The target was the cell division protein ZapA: MAQVMLDIGGRPHAVACRDGEESRVRMLGAMLAERWPVADRAAGGLSAERAMLFVALMLADDLDEAAHRPPEGAAVSEIALTRIADRLEGLAQALEQSPLEQSPPSA

The starting binder was a nanobody: EVKLVESGGGLVQPGGSLRLSCAASGFSSRILLIGWYRQTPGKQRDLVADIFIDGFIDYGDSVKGRFTISRDNTKNTVYLQMNSLKPEDTAVYYCARIELGKGSLKFYWGQGTQVTVSS

Predicted complex (target, then binder):
């Protein structure tokens, strides 16, 4: 068993791997590090956790586009559906907290 | 394509208040956040406040407690209430929208609205 230290956005992350897999783990870490600057800017520089969420979303989007078939029970698709449901519930809660005003439809 | 239109800037005395509006047209399931940045001449744009699609809100350190971001989903509008304004708040304020796009993030900017805090 080996350990690789990944540097992502100036933060070290220790990752265990099989002996001989160090180069592969470093390559995966580089994919994350490559996306970090834009993700960190989107997070306003305020939260490394939020920046990492954005990195994960960029990778999930790539994965979803590479798999052109509709997801069937895939973990990533289940996470996306759960997030959509959570956002719809959050929108409903926001409408309950804000006065409802009718506005013309866009377009 | 989504368009962002800012309004509400102007001249105000120190200690005063302004409310900025950002009207968004067009919808996309790829929106992650909408927010406000500001820029003074010769400097980079600084985060003022943002609101994520799930309702989470961030503020820049220099405006916490004085500025409040909010949104009205029925009007597709994001507001920035700016209270206790200081001369240091003088800047061009930009509405920004961040979308997830093709394995990256895309930034969209409004035209900017000038806020001037002066006696």
């Amino acid at each position: 068993m080996a350990q690789v230290m990944l540097d992502i956005g100036g933060r070290p992350h220790a990752v265990a791997c099989r002996d001989g897999e160090e180069s592969r783990v470093r390559m995966l870490g580089a994919m994350l590090a490559e996306r970090w600057p834009v993700a960190d800017r989107a997070a306003g520089g305020l939260s490394a956790e939020r920046a990492m969420l954005f990195v994960a979303l960029m990778l999930a989007d790539d994965l979803d586009e590479a798999a052109h078939r509709p997801p069937e029970g895939a973990a990533v698709s289940e996470i996306a559906l759960t997030r959509i449901a959570d956002r719809l519930e959050g929108l409903a809660q926001a409408l309950e907290q804000s006065p409802l005003e009718q506005s013309p439809p866009s377009a | 394509e989504v368009k962002l239109v800012e309004s509400g800037g102007g001249l105000v005395q120190p200690g005063g208040s302004l409310r900025l509006s950002c009207a968004a047209s067009g919808f996309s399931s790829r929106i992650l956040l909408i927010g406000w940045y500001r820029q003074t001449p010769g400097k980079q744009r600084d985060l003022v406040a943002d609101i994520f699609i799930d309702g989470f809100i961030d503020y820049g350190d220099s405006v916490k407690g004085r500025f409040t971001i909010s949104r009205d989903n029925t009007k597709n509008t994001v507001y920035l209430q700016m209270n206790s304004l200081k001369p240091e708040d003088t800047a061009v304020y930009y509405c920004a929208r961040i979308e997830l796009g093709k394995g990256s993030l895309k930034f969209y900017w409004g035209q900017g609205t000038q806020v001037t805090v002066s006696s």

The site lay mostly on ZapA's helices. It included a hydrophobic group (Val38, Ala42, Leu53, Phe54, Leu57 and Met58), the basic Arg41 and Arg50, the acidic Asp61, Asp62 and Glu65, and a loop carrying Gly44 and Leu46. Residues are numbered sequentially along each chain, not by an antibody scheme. All structures and outcomes here were computed by a prediction model, and real binding may differ.

The first trial made the replacement Y59F in the nanobody's CDR2. The starting design had no reliable pose on ZapA, so Tyr59 had no known contacts. Removing its hydroxyl was predicted to be harmless, but the pose stayed uncertain, and the starting design remained the running best.

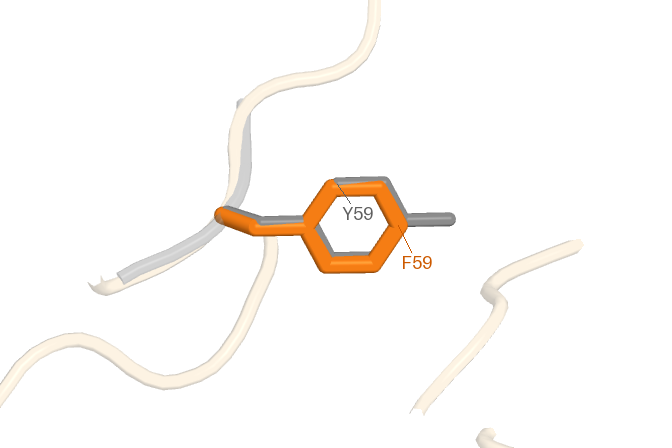
Y59F is shown with the old side chain gray and the new one orange; ZapA residues, blue in other close-ups, are too distant to appear. Only one of the repeated predictions is pictured each time, with dashes for its possible hydrogen bonds; the text goes by what most predictions agree on, which may be fewer bonds.

Next, D50S/L105N changed a CDR2 acid and a CDR3 leucine, neither with known partners. Predicted binding was weaker. The variant could not be placed reliably either, so no contact explained the loss.

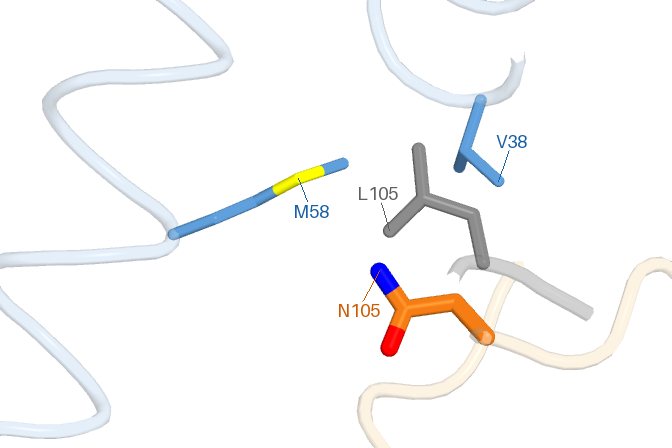
L105N is shown near ZapA's Val38 and Met58.

Y59W returned to the unplaced Tyr59 with a larger ring. Computed binding went down, again without a trustworthy pose to show why.

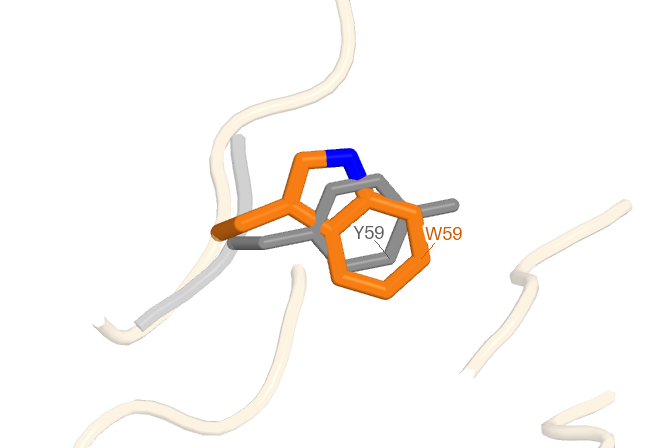
Y59W is shown, with no ZapA residue close enough to draw.

I34T/K102G/S104T changed one CDR1 and two CDR3 residues, all without known contacts. The variant was superior by the score and became the running best. It had a defined pose, in which the backbone of Gly102 hydrogen-bonded to ZapA's Asp61, Thr104 grazed ZapA's Val38 and Met58, and Thr34 made no lasting contact. Glycine may have let the loop bend toward the acid, but the three replacements were not tested separately.

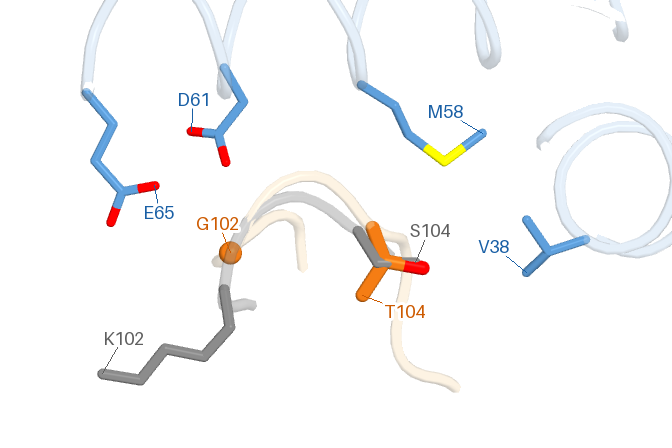
K102G and S104T are shown with ZapA's Val38, Met58, Asp61 and Glu65.

L100G/G102E replaced Leu100, which rested against ZapA's Leu57, Met58 and Asp61, and Gly102, which bonded to Asp61. Predicted binding was far weaker, and the pose became uncertain. Lost hydrophobic packing, or a new negative charge beside an acidic patch, could have been responsible.

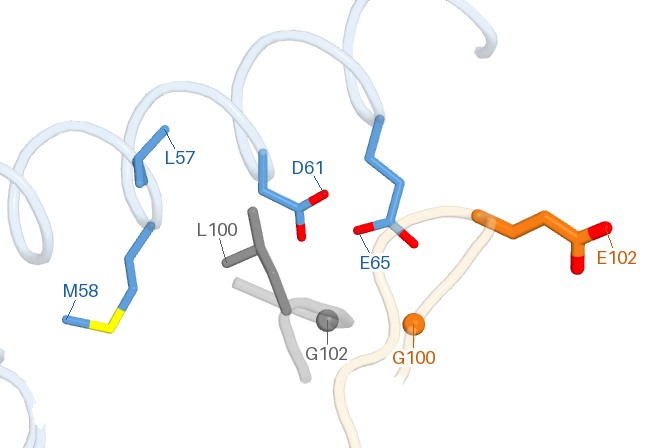
L100G/G102E is overlaid on the earlier pose, beside ZapA's Leu57, Met58, Asp61 and Glu65.

L100I/K106Y changed that same leucine along with Lys106, which had no stable contact with ZapA. The pair was predicted to be helpful and was carried forward. Ile100 lay against ZapA's Leu57 and Asp61 but no longer Met58, while Tyr106 found no steady partner, so the contacts did not explain the gain.

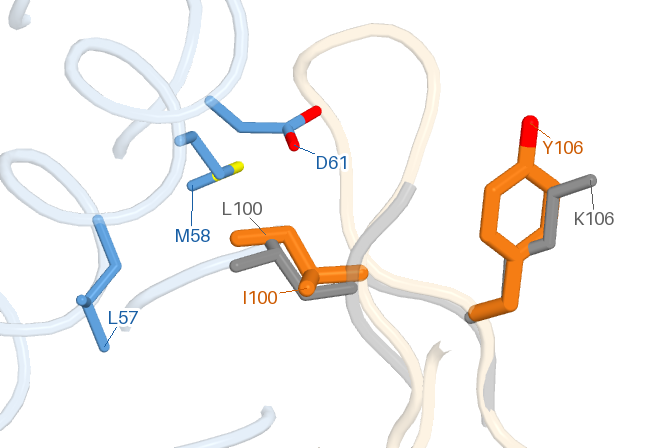
L100I/K106Y is shown with ZapA's Leu57, Met58 and Asp61.

L105S replaced a leucine now nestled among ZapA's Val38, Phe54 and Met58. Computed binding went down sharply, and no reliable pose remained. A small, polar serine probably could not cover this hydrophobic patch.

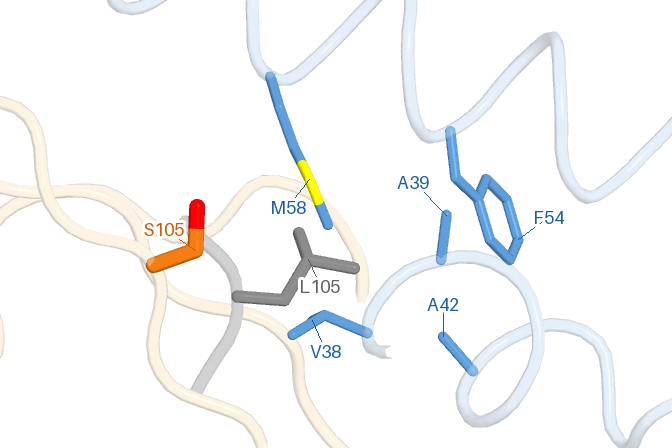
L105S is shown among ZapA's Val38, Ala42, Phe54 and Met58.

L105I offered those same three ZapA residues an isomer of leucine. It was far inferior by the score and also left the pose unresolved. Isoleucine is similarly hydrophobic but branches nearer the backbone, which suggested that shape mattered here too.

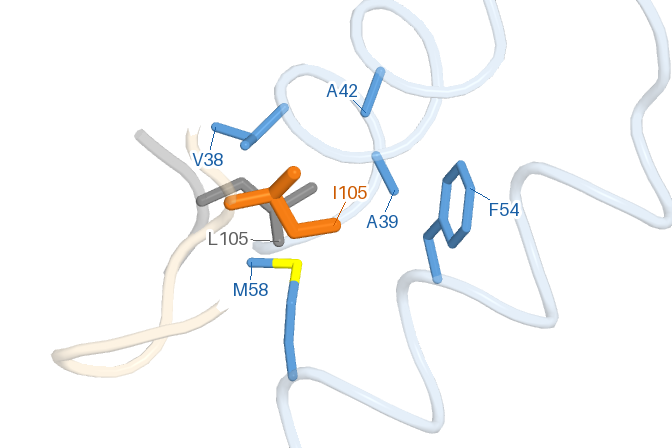
L105I is shown among ZapA's Val38, Ala42, Phe54 and Met58.

G103P/F107H altered Gly103, whose backbone hydrogen-bonded to ZapA's Asp61 and Asp62, and Phe107, which lay against ZapA's Val38, Arg41 and Ala42. The pair was expected to hurt badly, and the binder lost its defined position. Proline restricts the backbone and has no amide hydrogen to donate, while histidine is more polar than phenylalanine; either could have mattered.

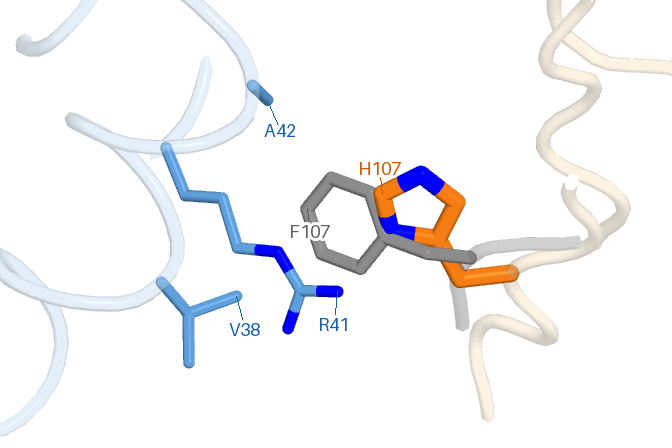
F107H is overlaid on the earlier pose, beside ZapA's Val38, Arg41 and Ala42.

G101D/G102L added side chains to two glycines facing ZapA's Asp61 and Glu65. Gly101 brushed these acids, and Gly102 by now hydrogen-bonded to both. Predicted binding was much weaker, with no dependable pose. The acids may have repelled the aspartate, or the loop may have needed glycine's flexibility.

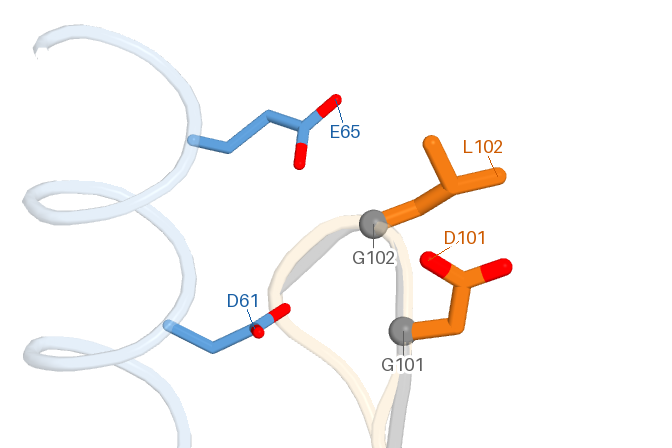
G101D/G102L is shown with ZapA's Asp61 and Glu65.

G102T/F107W enlarged both the glycine bonded to those acids and the ring lying on ZapA's Val38, Arg41 and Ala42. Computed binding went far down, and the pose was unsettled. Threonine may have strained the turn, or tryptophan may have been too bulky.

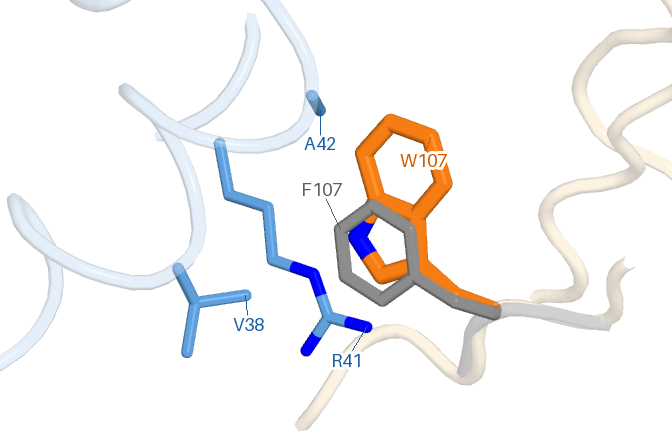
F107W is overlaid on the earlier pose, beside ZapA's Val38, Arg41 and Ala42.

I98V/F107S shrank Ile98, which touched ZapA's Ala42, and Phe107, which shared that partner. This was predicted to be very harmful and gave no clear pose. Both replacements removed nonpolar surface, probably leaving that part of the helix poorly covered.

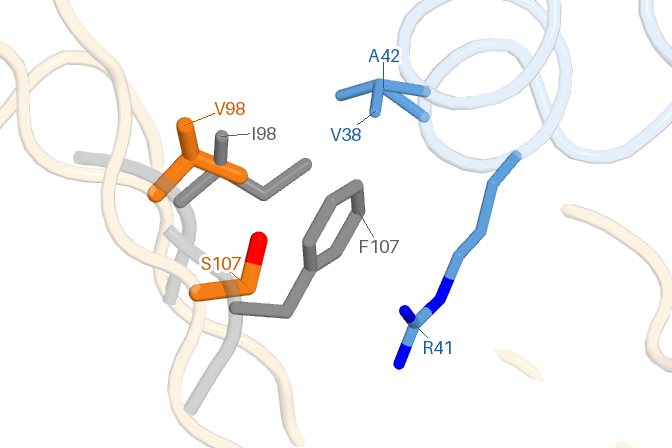
I98V/F107S is overlaid on the earlier pose, beside ZapA's Val38, Arg41 and Ala42.

L33A/I100L/F107I changed three packing residues: Leu33 on ZapA's Phe54, Ile100 on its Leu57 and Asp61, and Phe107 on its Val38, Arg41 and Ala42. The variant was far inferior by the score and could not be placed with confidence. Leucine at 100 had supported a pose earlier, making the other two replacements the likelier causes.

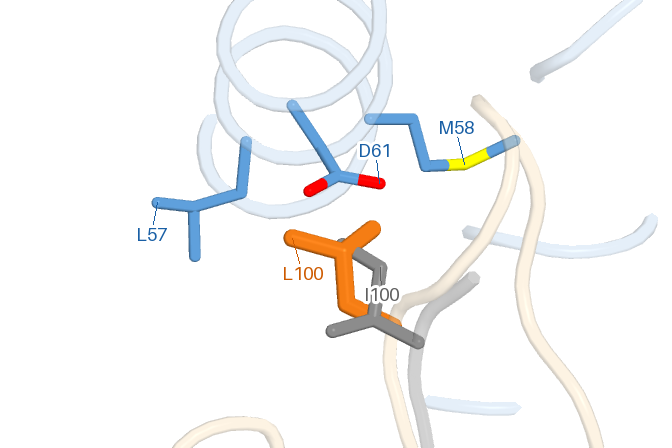
I100L is shown with ZapA's Leu57, Met58 and Asp61.

L32Y/D50Q/I98M replaced Leu32, which touched ZapA's Phe54 and Leu57, Asp50, which formed a salt bridge with ZapA's Arg50, and Ile98, which met its Ala42. Predicted binding was far weaker, and the pose became unreliable. Neutral glutamine cannot keep a salt bridge, although disturbed packing at the other two positions could also have contributed.

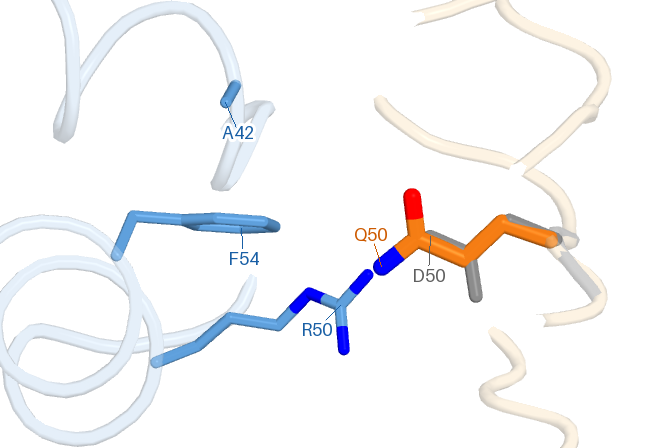
D50Q is overlaid on the earlier pose, beside ZapA's Ala42, Arg50 and Phe54.

Y59V/T104I changed two peripheral residues: Tyr59 skimmed ZapA's Leu46, and Thr104 its Val38 and Met58. Computed binding went down steeply. Neither new side chain held a contact. The binder's Ile100 gained packing against ZapA's Met58, but framework Leu47 lost its backbone hydrogen bond to ZapA's Gly44. The cost may therefore have come from a shift in how the nanobody sat.

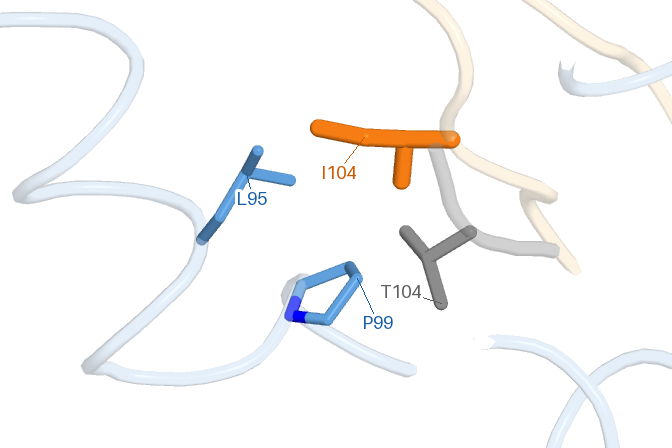
T104I is shown in the new pose with ZapA's Leu95 and Pro99.

F52W enlarged a CDR2 ring that lay against ZapA's Arg50 and Phe54. Predicted binding was far stronger, and this variant became the running best. Trp52 reached across ZapA's Leu53, Phe54 and Leu57. Meanwhile, the binder's Leu32 lost contact with Leu57, and its Gly103 lost the bond to ZapA's Asp62. The broader ring probably buried enough hydrophobic surface to outweigh both losses.

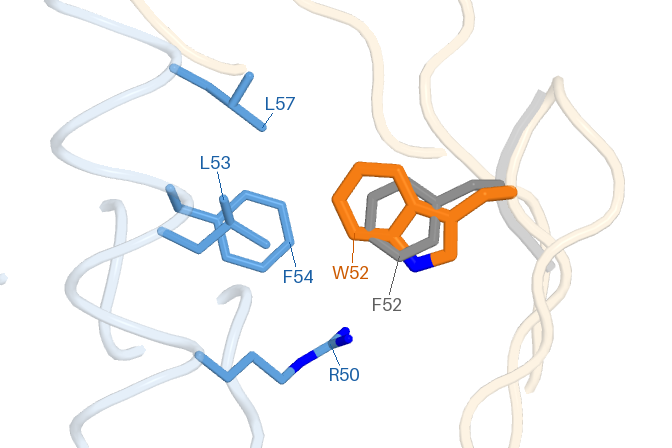
F52W is shown with ZapA's Arg50, Leu53, Phe54 and Leu57.

G101L/G103K/L105I changed Gly101, next to ZapA's Asp61 and Glu65, Gly103, bonded to Asp61, and Leu105, seated on ZapA's Val38, Phe54 and Met58. The set was expected to hurt greatly and left no credible pose. L105I alone had been very damaging earlier and may have sufficed, so the effect of replacing the glycines was unclear.

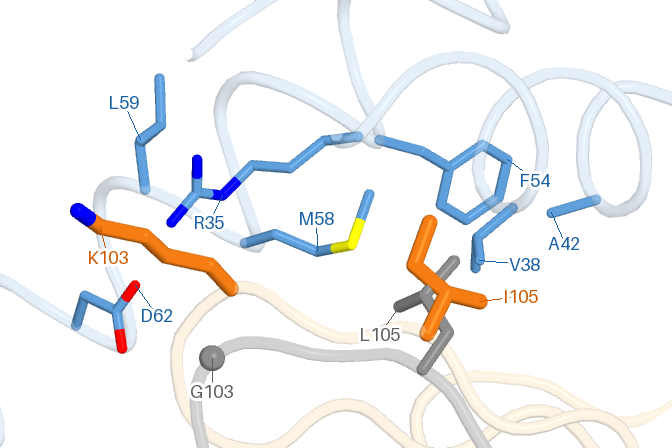
L105I and G103K are overlaid on the earlier pose, near ZapA's Val38, Phe54, Met58 and Asp62.

I98L moved the branch point of the side chain touching ZapA's Ala42. The result was far inferior by the score. Leu98 kept that contact and added ZapA's Phe54, but the binder's Tyr37 lost its hydrogen bond to ZapA's Arg50, and its Phe107 came away from ZapA's Val38. The local gain apparently disturbed more valuable contacts elsewhere.

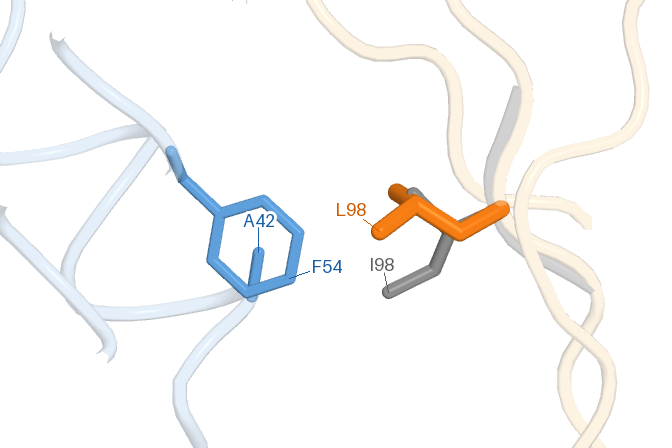
I98L is shown in the new pose with ZapA's Ala42 and Phe54.

The best design overall carried I34T/F52W/L100I/K102G/S104T/K106Y, with a confidently modelled interface and far stronger predicted binding than the start. Its sequence was: EVKLVESGGGLVQPGGSLRLSCAASGFSSRILLTGWYRQTPGKQRDLVADIWIDGFIDYGDSVKGRFTISRDNTKNTVYLQMNSLKPEDTAVYYCARIEIGGGTLYFYWGQGTQVTVSS

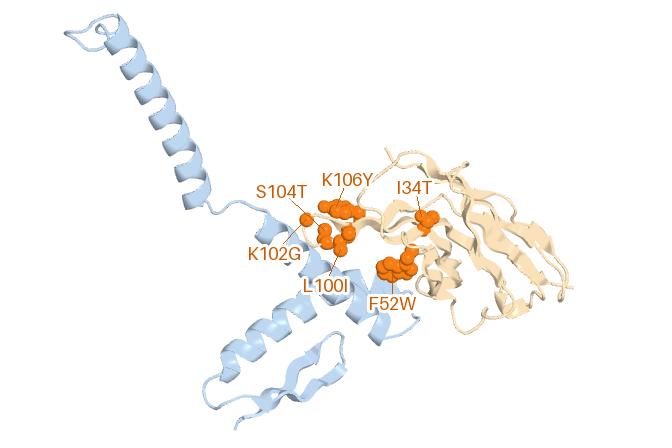
The whole final complex is shown with ZapA pale blue, the nanobody pale orange and the replaced side chains as orange spheres.

The predictions favored a binder that covered ZapA's hydrophobic face with closely fitting side chains. The clearest single gain was tryptophan at binder position 52, which joined Leu32, Leu33 and Leu105 around ZapA's Phe54. The binder's Ile98 and Phe107 covered the region around ZapA's Ala42, and its Ile100 met ZapA's Leu57.

Polar contacts flanked this core. The binder's Asp50 and Asp58 formed salt bridges with ZapA's Arg50, while framework Tyr37 hydrogen-bonded to ZapA's Arg50 and Ala42, and framework Leu47 to its Gly44. Glycines at binder positions 102 and 103 offered backbone hydrogen bonds to ZapA's acidic patch.

The predictions disfavored serine at 105 and even swaps between leucine and isoleucine at 98 and 105. Replacing the glycines at 101 to 103, Phe107 or Asp50 also looked best avoided, although those replacements were only tested alongside others.